The target is a glyoxalase-like domain-containing protein from Micrococcales: MRIIRQAFTMVPTTDLSESIAAYVAGGLEVLWHPDSHTTLLGANQRACVMVEDDLTERDLGVGPVLLVDDLSTLTLGDAARLVIPVMNVPVGRYAAIDHAGTVLRYLDLTMCEDNLRIWFETPKLA

The starting binder is an 89-residue minibinder: SRAYNLSPAQLEEQYRAKEANPRIRATWDEFFRVLEEARRVRARAEAAGGPSEAARRRLKELANELLRLVLKLIRLAQRLFFDFARARQ

In silico complex, binder last:
């Protein structure tokens, strides 16, 4: 499995509006706000932080979301623990893995159309 | 606290429960309905020699909806896996 790049950092919150205001005051701009639970923020047309008001994400903690070439080729060392098992999503596969206390989220786009893939690479939707 | 490691039997049971979940299935079905609409818009645009401005806007809206549905699926599936793991300890 090859890591292509970090898409953004997942940052769980208990107060979405408060978190958004703090990041905007810090100089980030809202790139995408799809629902009442999720806001993606960034700078210079690049995603930096996804703020997520979600109980499971709060339990997983702050961690990177990594784009990978093919999650089906994943191999785990003894120090890594599968937290969310590899699962199919319509664009590819997703998993969450604890590496030394940090939960890394892995996404591949093996089933993704090119137009949708571009969003994950340059997610400025407004 | 967290019960992150499941036995093979527990993983199989959790996978089957996820496949049977009505909200996950409905969201997956909605994804493919939106995807088929995007394919139709794109095909019509190609036949016309390229997308009009209206078609470009529609394709962007459909792409945003597809991404929202992927995120929704991840949230639903993660919650199901997490709740299942906690119940088993």

The site spans the target's loop from V83 to V91, strand residues including W32, M50 and Y94, an acidic stretch from E52 to D59, and the region from E113 to L125. Binder helix 3 supplies most of the interface, while helices 1 and 2 meet the loop and helix 2 also reaches target E113 and N115. All structures and outcomes here are computed, from predicted complexes assessed at their interface, and none is measured. Each variant is compared with its parent, the best design up to that point.

## Variant 1: Y4H and N5K

In the binder's N-terminal loop, Y4 rests against target V83, and N5 has no stable partner. Replacing both is predicted to be strongly deleterious. The variant cannot be placed reliably on the target. Loss of the tyrosine's packing may contribute, but its effect cannot be separated from that of the added charge.

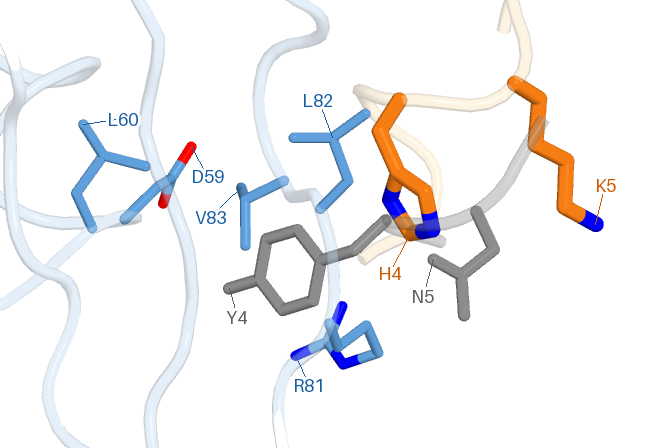
Y4H and N5K near target R81, L82 and V83, with old side chains in gray, new ones in orange and target residues in blue. Here and below, any dashes link polar atoms that lie close in one sampled model; only those that persist from model to model count as bonds in the text.

## Variant 2: L11T and I74W

L11 in helix 1 contacts target P85, and I74 in helix 3 lies against target M87 and Y94. Computed binding goes down sharply. The binder adopts a different pose, in which T11 leaves P85 and W74 touches target M87, V89 and Y94. The indole may be too large for the original fit, and threonine offers the proline less nonpolar surface.

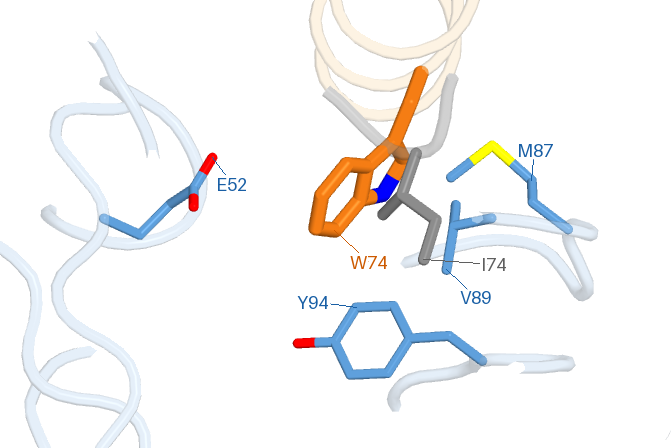
I74W with target M87, V89 and Y94.

## Variant 3: K18M and L66V

K18 in helix 1 lies along target M87, while L66 in helix 3 meets target L116. Predicted affinity decreases. V66 keeps its partner, but the binder shifts and M18 lies against target N88, V89 and P90. Binder W28 loses V89 and binder F31 loses P90 and V91, suggesting that the new contacts do not repay the lost aromatic packing.

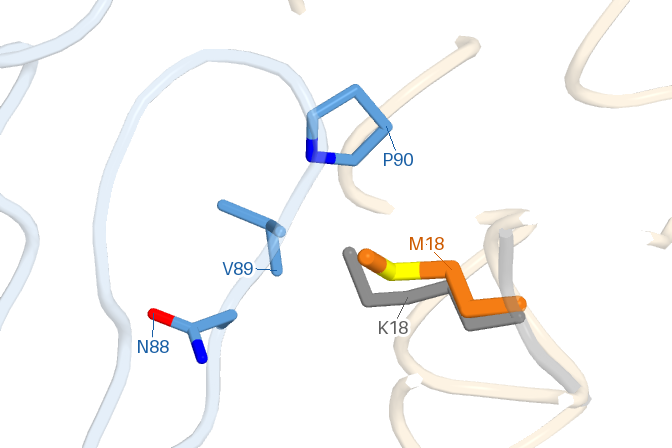
K18M near target N88, V89 and P90, with the parent overlaid on the new pose.

## Variant 4: R79H and F82K

Near the end of helix 3, R79 grazes target T56, and F82 covers target T56 and D59. The result is a large predicted loss. The pose shifts, H79 has no stable partner, K82 only skims the surface, and binder R86 loses its salt bridge to D59. Despite the nearby acid, lysine seems a poor substitute for the ring, though H79 may share responsibility.

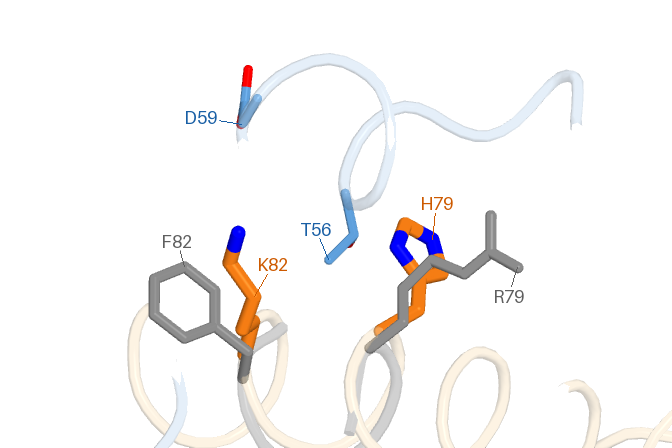
R79H and F82K beside target T56 and D59, with the parent overlaid on the new pose.

## Variant 5: Y4Q and Q78F

Binder Y4 contacts target V83. Q78 in helix 3 hydrogen-bonds to target E57 and Y94 and also touches I84. The pair is predicted to be severely damaging, and no dependable complex emerges. Phenylalanine cannot form the amide's hydrogen bonds, a plausible cost alongside removal of the tyrosine ring.

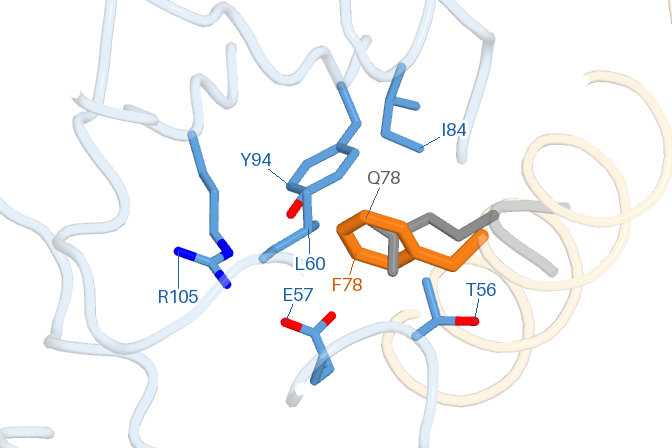
Q78F among target T56, E57, I84 and Y94.

## Variant 6: L73Q and F81D

Both helix 3 residues face the target loop, L73 at P90 and F81 at I84, P85 and M87. Predicted affinity falls steeply, and the binding mode becomes uncertain. An amide and a carboxylate are probably costly to strip of water against this nonpolar surface.

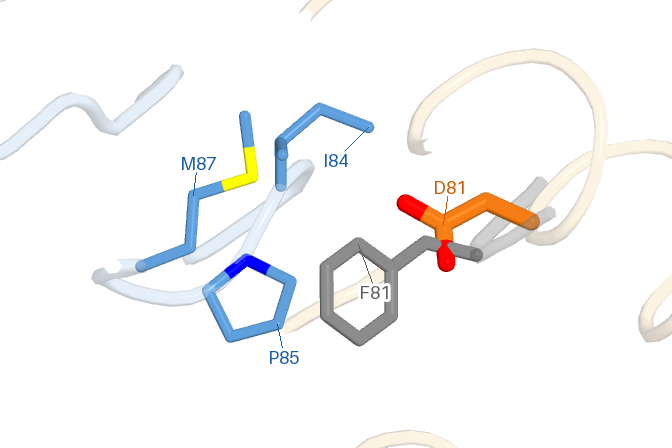
F81D near target I84, P85 and M87, with the variant overlaid on the parent's pose.

## Variant 7: R2W and L67N

R2 in the N-terminal loop has no consistent contact, whereas L67 in helix 3 sits against target W32 and F120. These replacements are predicted to be highly deleterious. The complex is too uncertain to assign contacts, but a small, polar asparagine is unlikely to reproduce leucine's packing against aromatic rings.

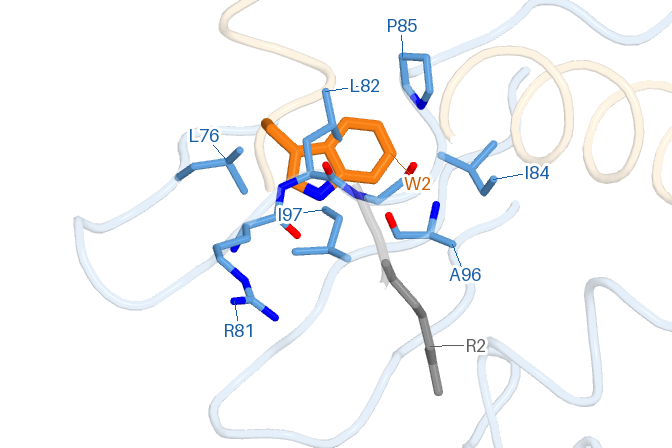
R2W near target R81 to P85, with the variant overlaid on the parent's pose.

## Variant 8: Y4E

Binder Y4, which leans on target V83, is replaced alone. Computed binding goes down. E4 only brushes target R93 and M111, and binder L11 loses target P85, although binder I74 gains target V89. The tyrosine may help hold the N-terminal region against the target loop.

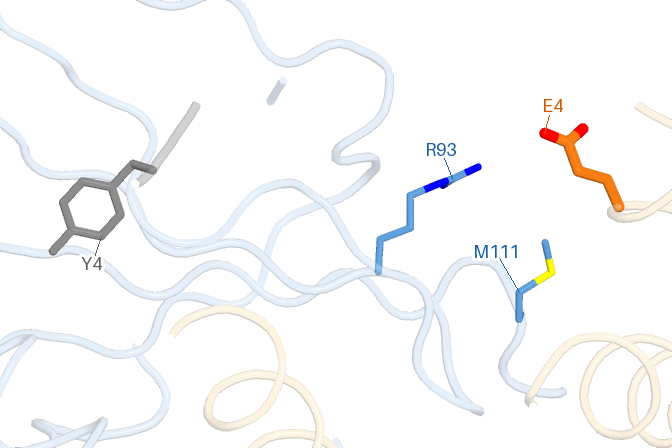
Y4E near target R93 and M111, with the parent overlaid on the new pose.

## Variant 9: A38Y and N64S

A38 in helix 2 has no regular partner, and N64 in helix 3 touches target L125. The pair is predicted to be beneficial, and both replacements are carried forward. Y38 lies against target L116 and hydrogen-bonds to W119 and the N115 backbone, while S64 hydrogen-bonds to target W32. Together these contacts appear to outweigh the lost salt bridge between binder R86 and target D59.

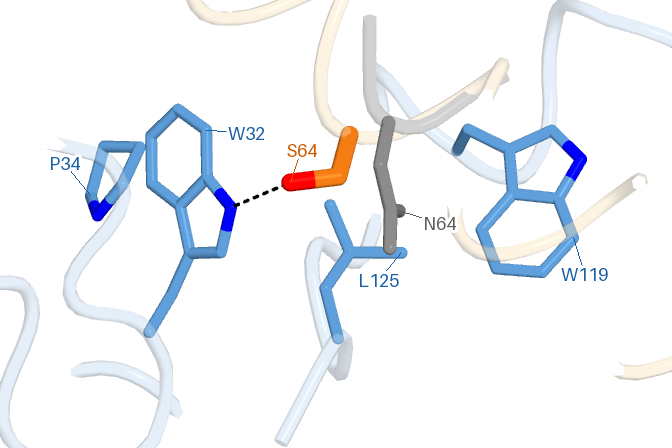
N64S with target W32, P34, W119 and L125.

## Variant 10: W28M and K60I

W28 in helix 2 spans target N88, V89 and P90, and K60 in helix 3 now rests on target W119. A large predicted loss follows, with no well-defined placement of the binder. Methionine lacks the broad, flat face that covers the loop, and branched isoleucine may lack lysine's reach.

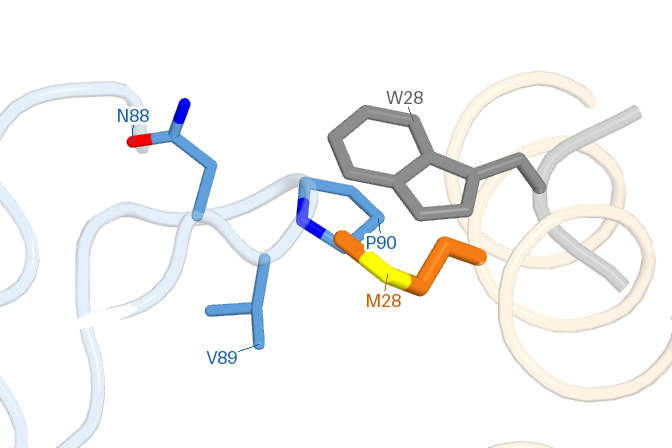
W28M beside target N88, V89 and P90, with the variant overlaid on the parent's pose.

## Variant 11: K60A and L67Y

In the parent, binder K60 contacts target W119, and L67 nestles among target W32, W119, F120 and L125. Predicted affinity decreases greatly, and the pose cannot be trusted. Tyrosine may crowd the leucine's site or bury its hydroxyl, while alanine removes the chain that reaches W119.

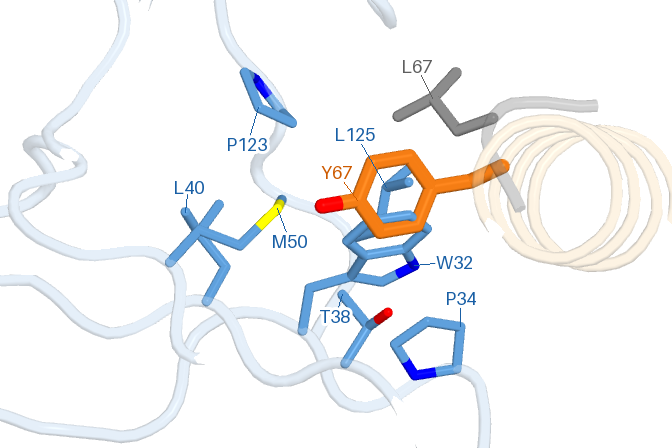
L67Y near target W32, M50 and L125, with the variant overlaid on the parent's pose.

## Variant 12: R2W and V70L

Binder R2 has no persistent contact, and V70 in helix 3 fits against target V91 and F120. This combination is predicted to be very damaging, leaving no reliable binding mode. The space may be too tight for leucine. However, R2W also appears in variant 7 and is never tested alone, so it could contribute to both losses.

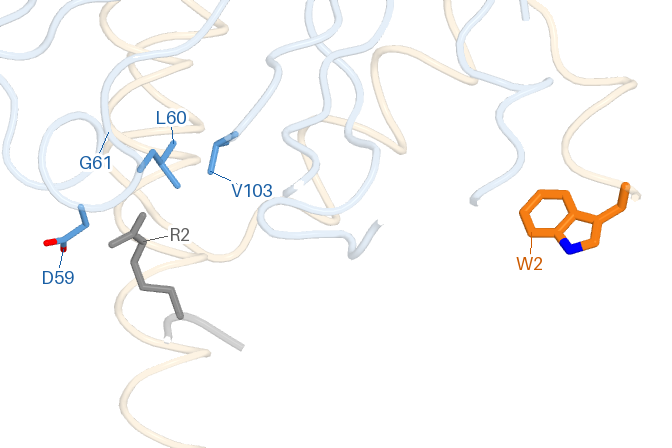
R2W near target D59, L60 and V103, with the variant overlaid on the parent's pose.

## Variant 13: K18I

In the current parent, K18 in helix 1 makes only glancing contact with target M87. Computed binding goes up, and K18I joins the parent. The contacts do not explain the gain: I18 has no stable target partner, and binder L67 loses target W119.

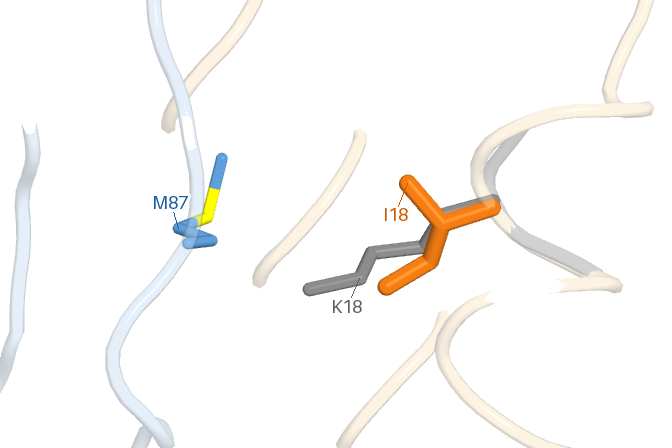
K18I near target M87.

## Variant 14: Y15F and F31A

Y15 in helix 1 touches target V86 and hydrogen-bonds to its backbone, while F31 in helix 2 covers target P90 and V91. The variant is predicted to be deleterious. F15 contacts target P85, V86 and M87 but lacks the bonding hydroxyl, and A31 retains only P90. Either loss could matter, as could looser contact along helix 2, where F32 leaves target P90 and L35 leaves target L116.

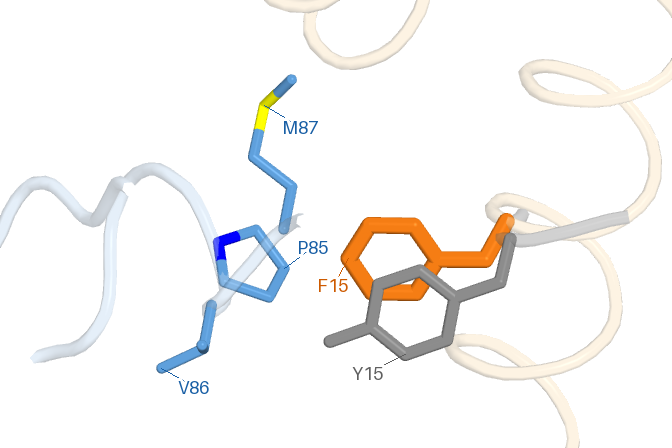
Y15F beside target P85, V86 and M87.

## Variant 15: Q14F and L71W

Q14 in helix 1 has no lasting contact, and L71 in helix 3 meets target W32 and M50. Predicted affinity increases, and both replacements are kept. F14 settles on target P85, and W71 reaches target F8, M10, M50, V65 and Y94. Binder R75 trades a salt bridge with target D54 for one with E57, and R86 regains target D59. Fuller coverage of nonpolar surface is the likely benefit, though neither ring is tested separately.

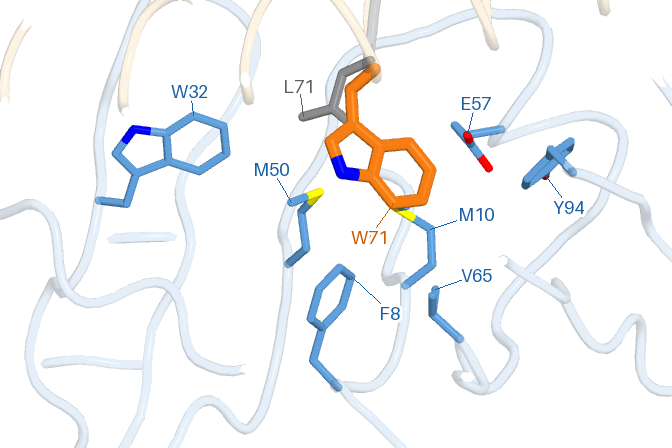
L71W among target F8, M10, W32, M50, V65 and Y94.

## Variant 16: I74G

Binder I74 sits in helix 3 against target M87 and Y94. Its replacement alone brings a large predicted loss, and the binder's position becomes uncertain. Glycine removes the packing and tends to destabilize helices. Together with variant 2, this suggests a preference for a medium-sized hydrophobic side chain.

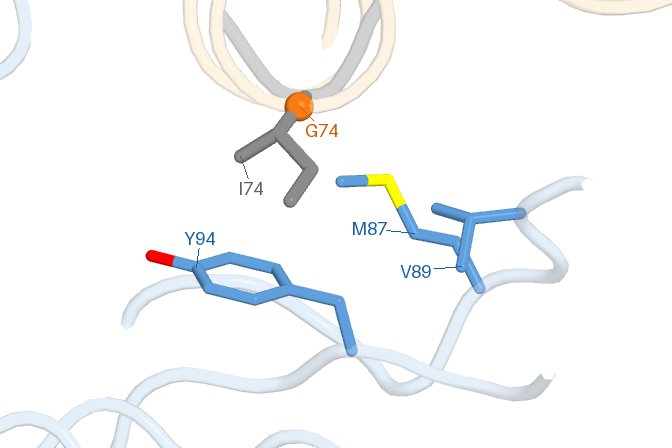
I74G near target M87, V89 and Y94, with the variant overlaid on the parent's pose.

## Variant 17: R39E and W71Y

R39 in helix 2 forms a salt bridge with target E113, and binder W71 occupies the hydrophobic patch around target M50. The pair is predicted to be neutral, and the parent is retained. E39 puts a like charge near E113, while Y71 contacts target F8, W32 and M50, and binder L67 regains target W119. The salt bridge may contribute little and tyrosine may suffice, although opposing effects could also cancel.

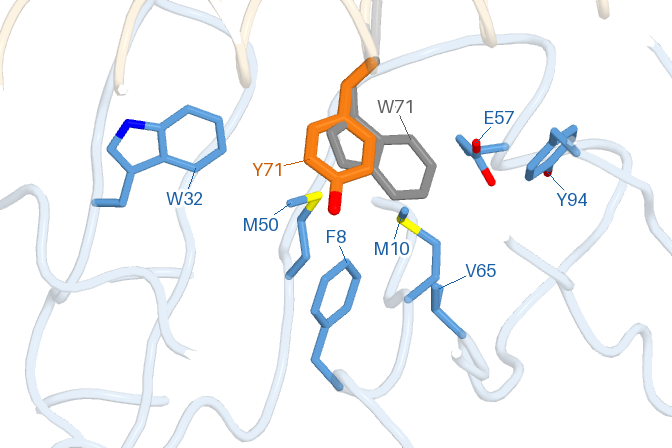
W71Y among target F8, M10, W32, M50, V65 and Y94.

## Variant 18: R2L

R2 in the binder's N-terminal loop now lightly brushes target V83. Computed binding is essentially unchanged, and the replacement is not kept. L2 is just as marginal at V83, and binder A3 loses target R81, consistent with a peripheral role for these contacts.

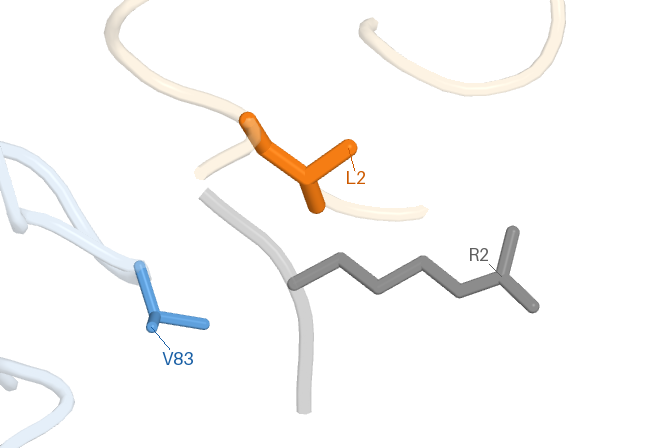
R2L near target V83, with the parent overlaid on the new pose.

## Variant 19: A3I and F31P

A3 in the N-terminal loop touches target R81, and F31 in helix 2 lies over target P90 and V91. Predicted affinity decreases. I3 adds target D98, but P31 keeps only P90, and binder Y38 loses its hydrogen bond to target W119. Proline may distort helix 2, and the loss of V91 contact, shared with variant 14, suggests that the phenyl ring matters.

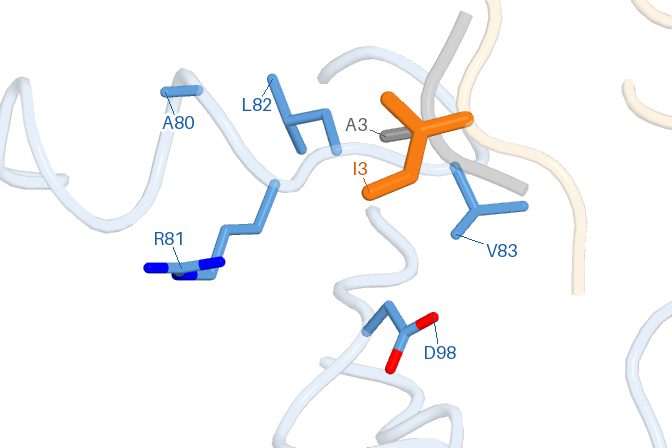
A3I near target R81, V83 and D98.

## The resulting design

The best design is variant 15, which carries Q14F, K18I, A38Y, N64S and L71W and shows a large predicted gain over the start, with a confidently modelled interface: SRAYNLSPAQLEEFYRAIEANPRIRATWDEFFRVLEEYRRVRARAEAAGGPSEAARRRLKELASELLRLVWKLIRLAQRLFFDFARARQ

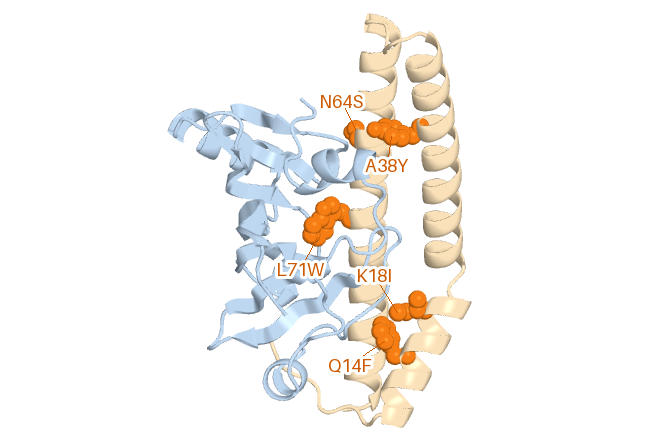
The final complex, with the target in pale blue, the binder in pale orange and side chains that differ from the start as orange spheres.

The predictions favor a hydrophobic face on binder helix 3, with side chains sized to each site. L67 meets target W32 and F120, V70 meets V91 and F120, and I74 meets M87 and Y94. Binder position 71 has room for a large aromatic residue against target F8, M10 and M50. The target loop from P85 to V91 is best covered by nonpolar and aromatic groups, here binder L11, F14, Y15, W28, F31, L73 and F81. Isoleucine is favored over lysine at binder position 18, for reasons the contacts leave open.

Around this core, the favored polar groups have specific partners. Binder Y15 hydrogen-bonds to the target V86 backbone, Y38 to target W119, S64 to target W32, and Q78 to target T56 and Y94. Binder R75 and R86 pair with target E52, E57 and D59, beside the ring of binder F82, and binder K60 extends along target W119 and L125. The salt bridge from binder R39 appears less important.

The predictions argue most directly against glycine at binder position 74 and glutamate at position 4. Paired replacements also suggest avoiding polar residues at 67, 73, 81 and 82, extra bulk at 67, 70 and 74, loss of the rings at 28 and 31, shorter side chains at 60, and removal of the hydrogen-bonding groups at 15 and 78.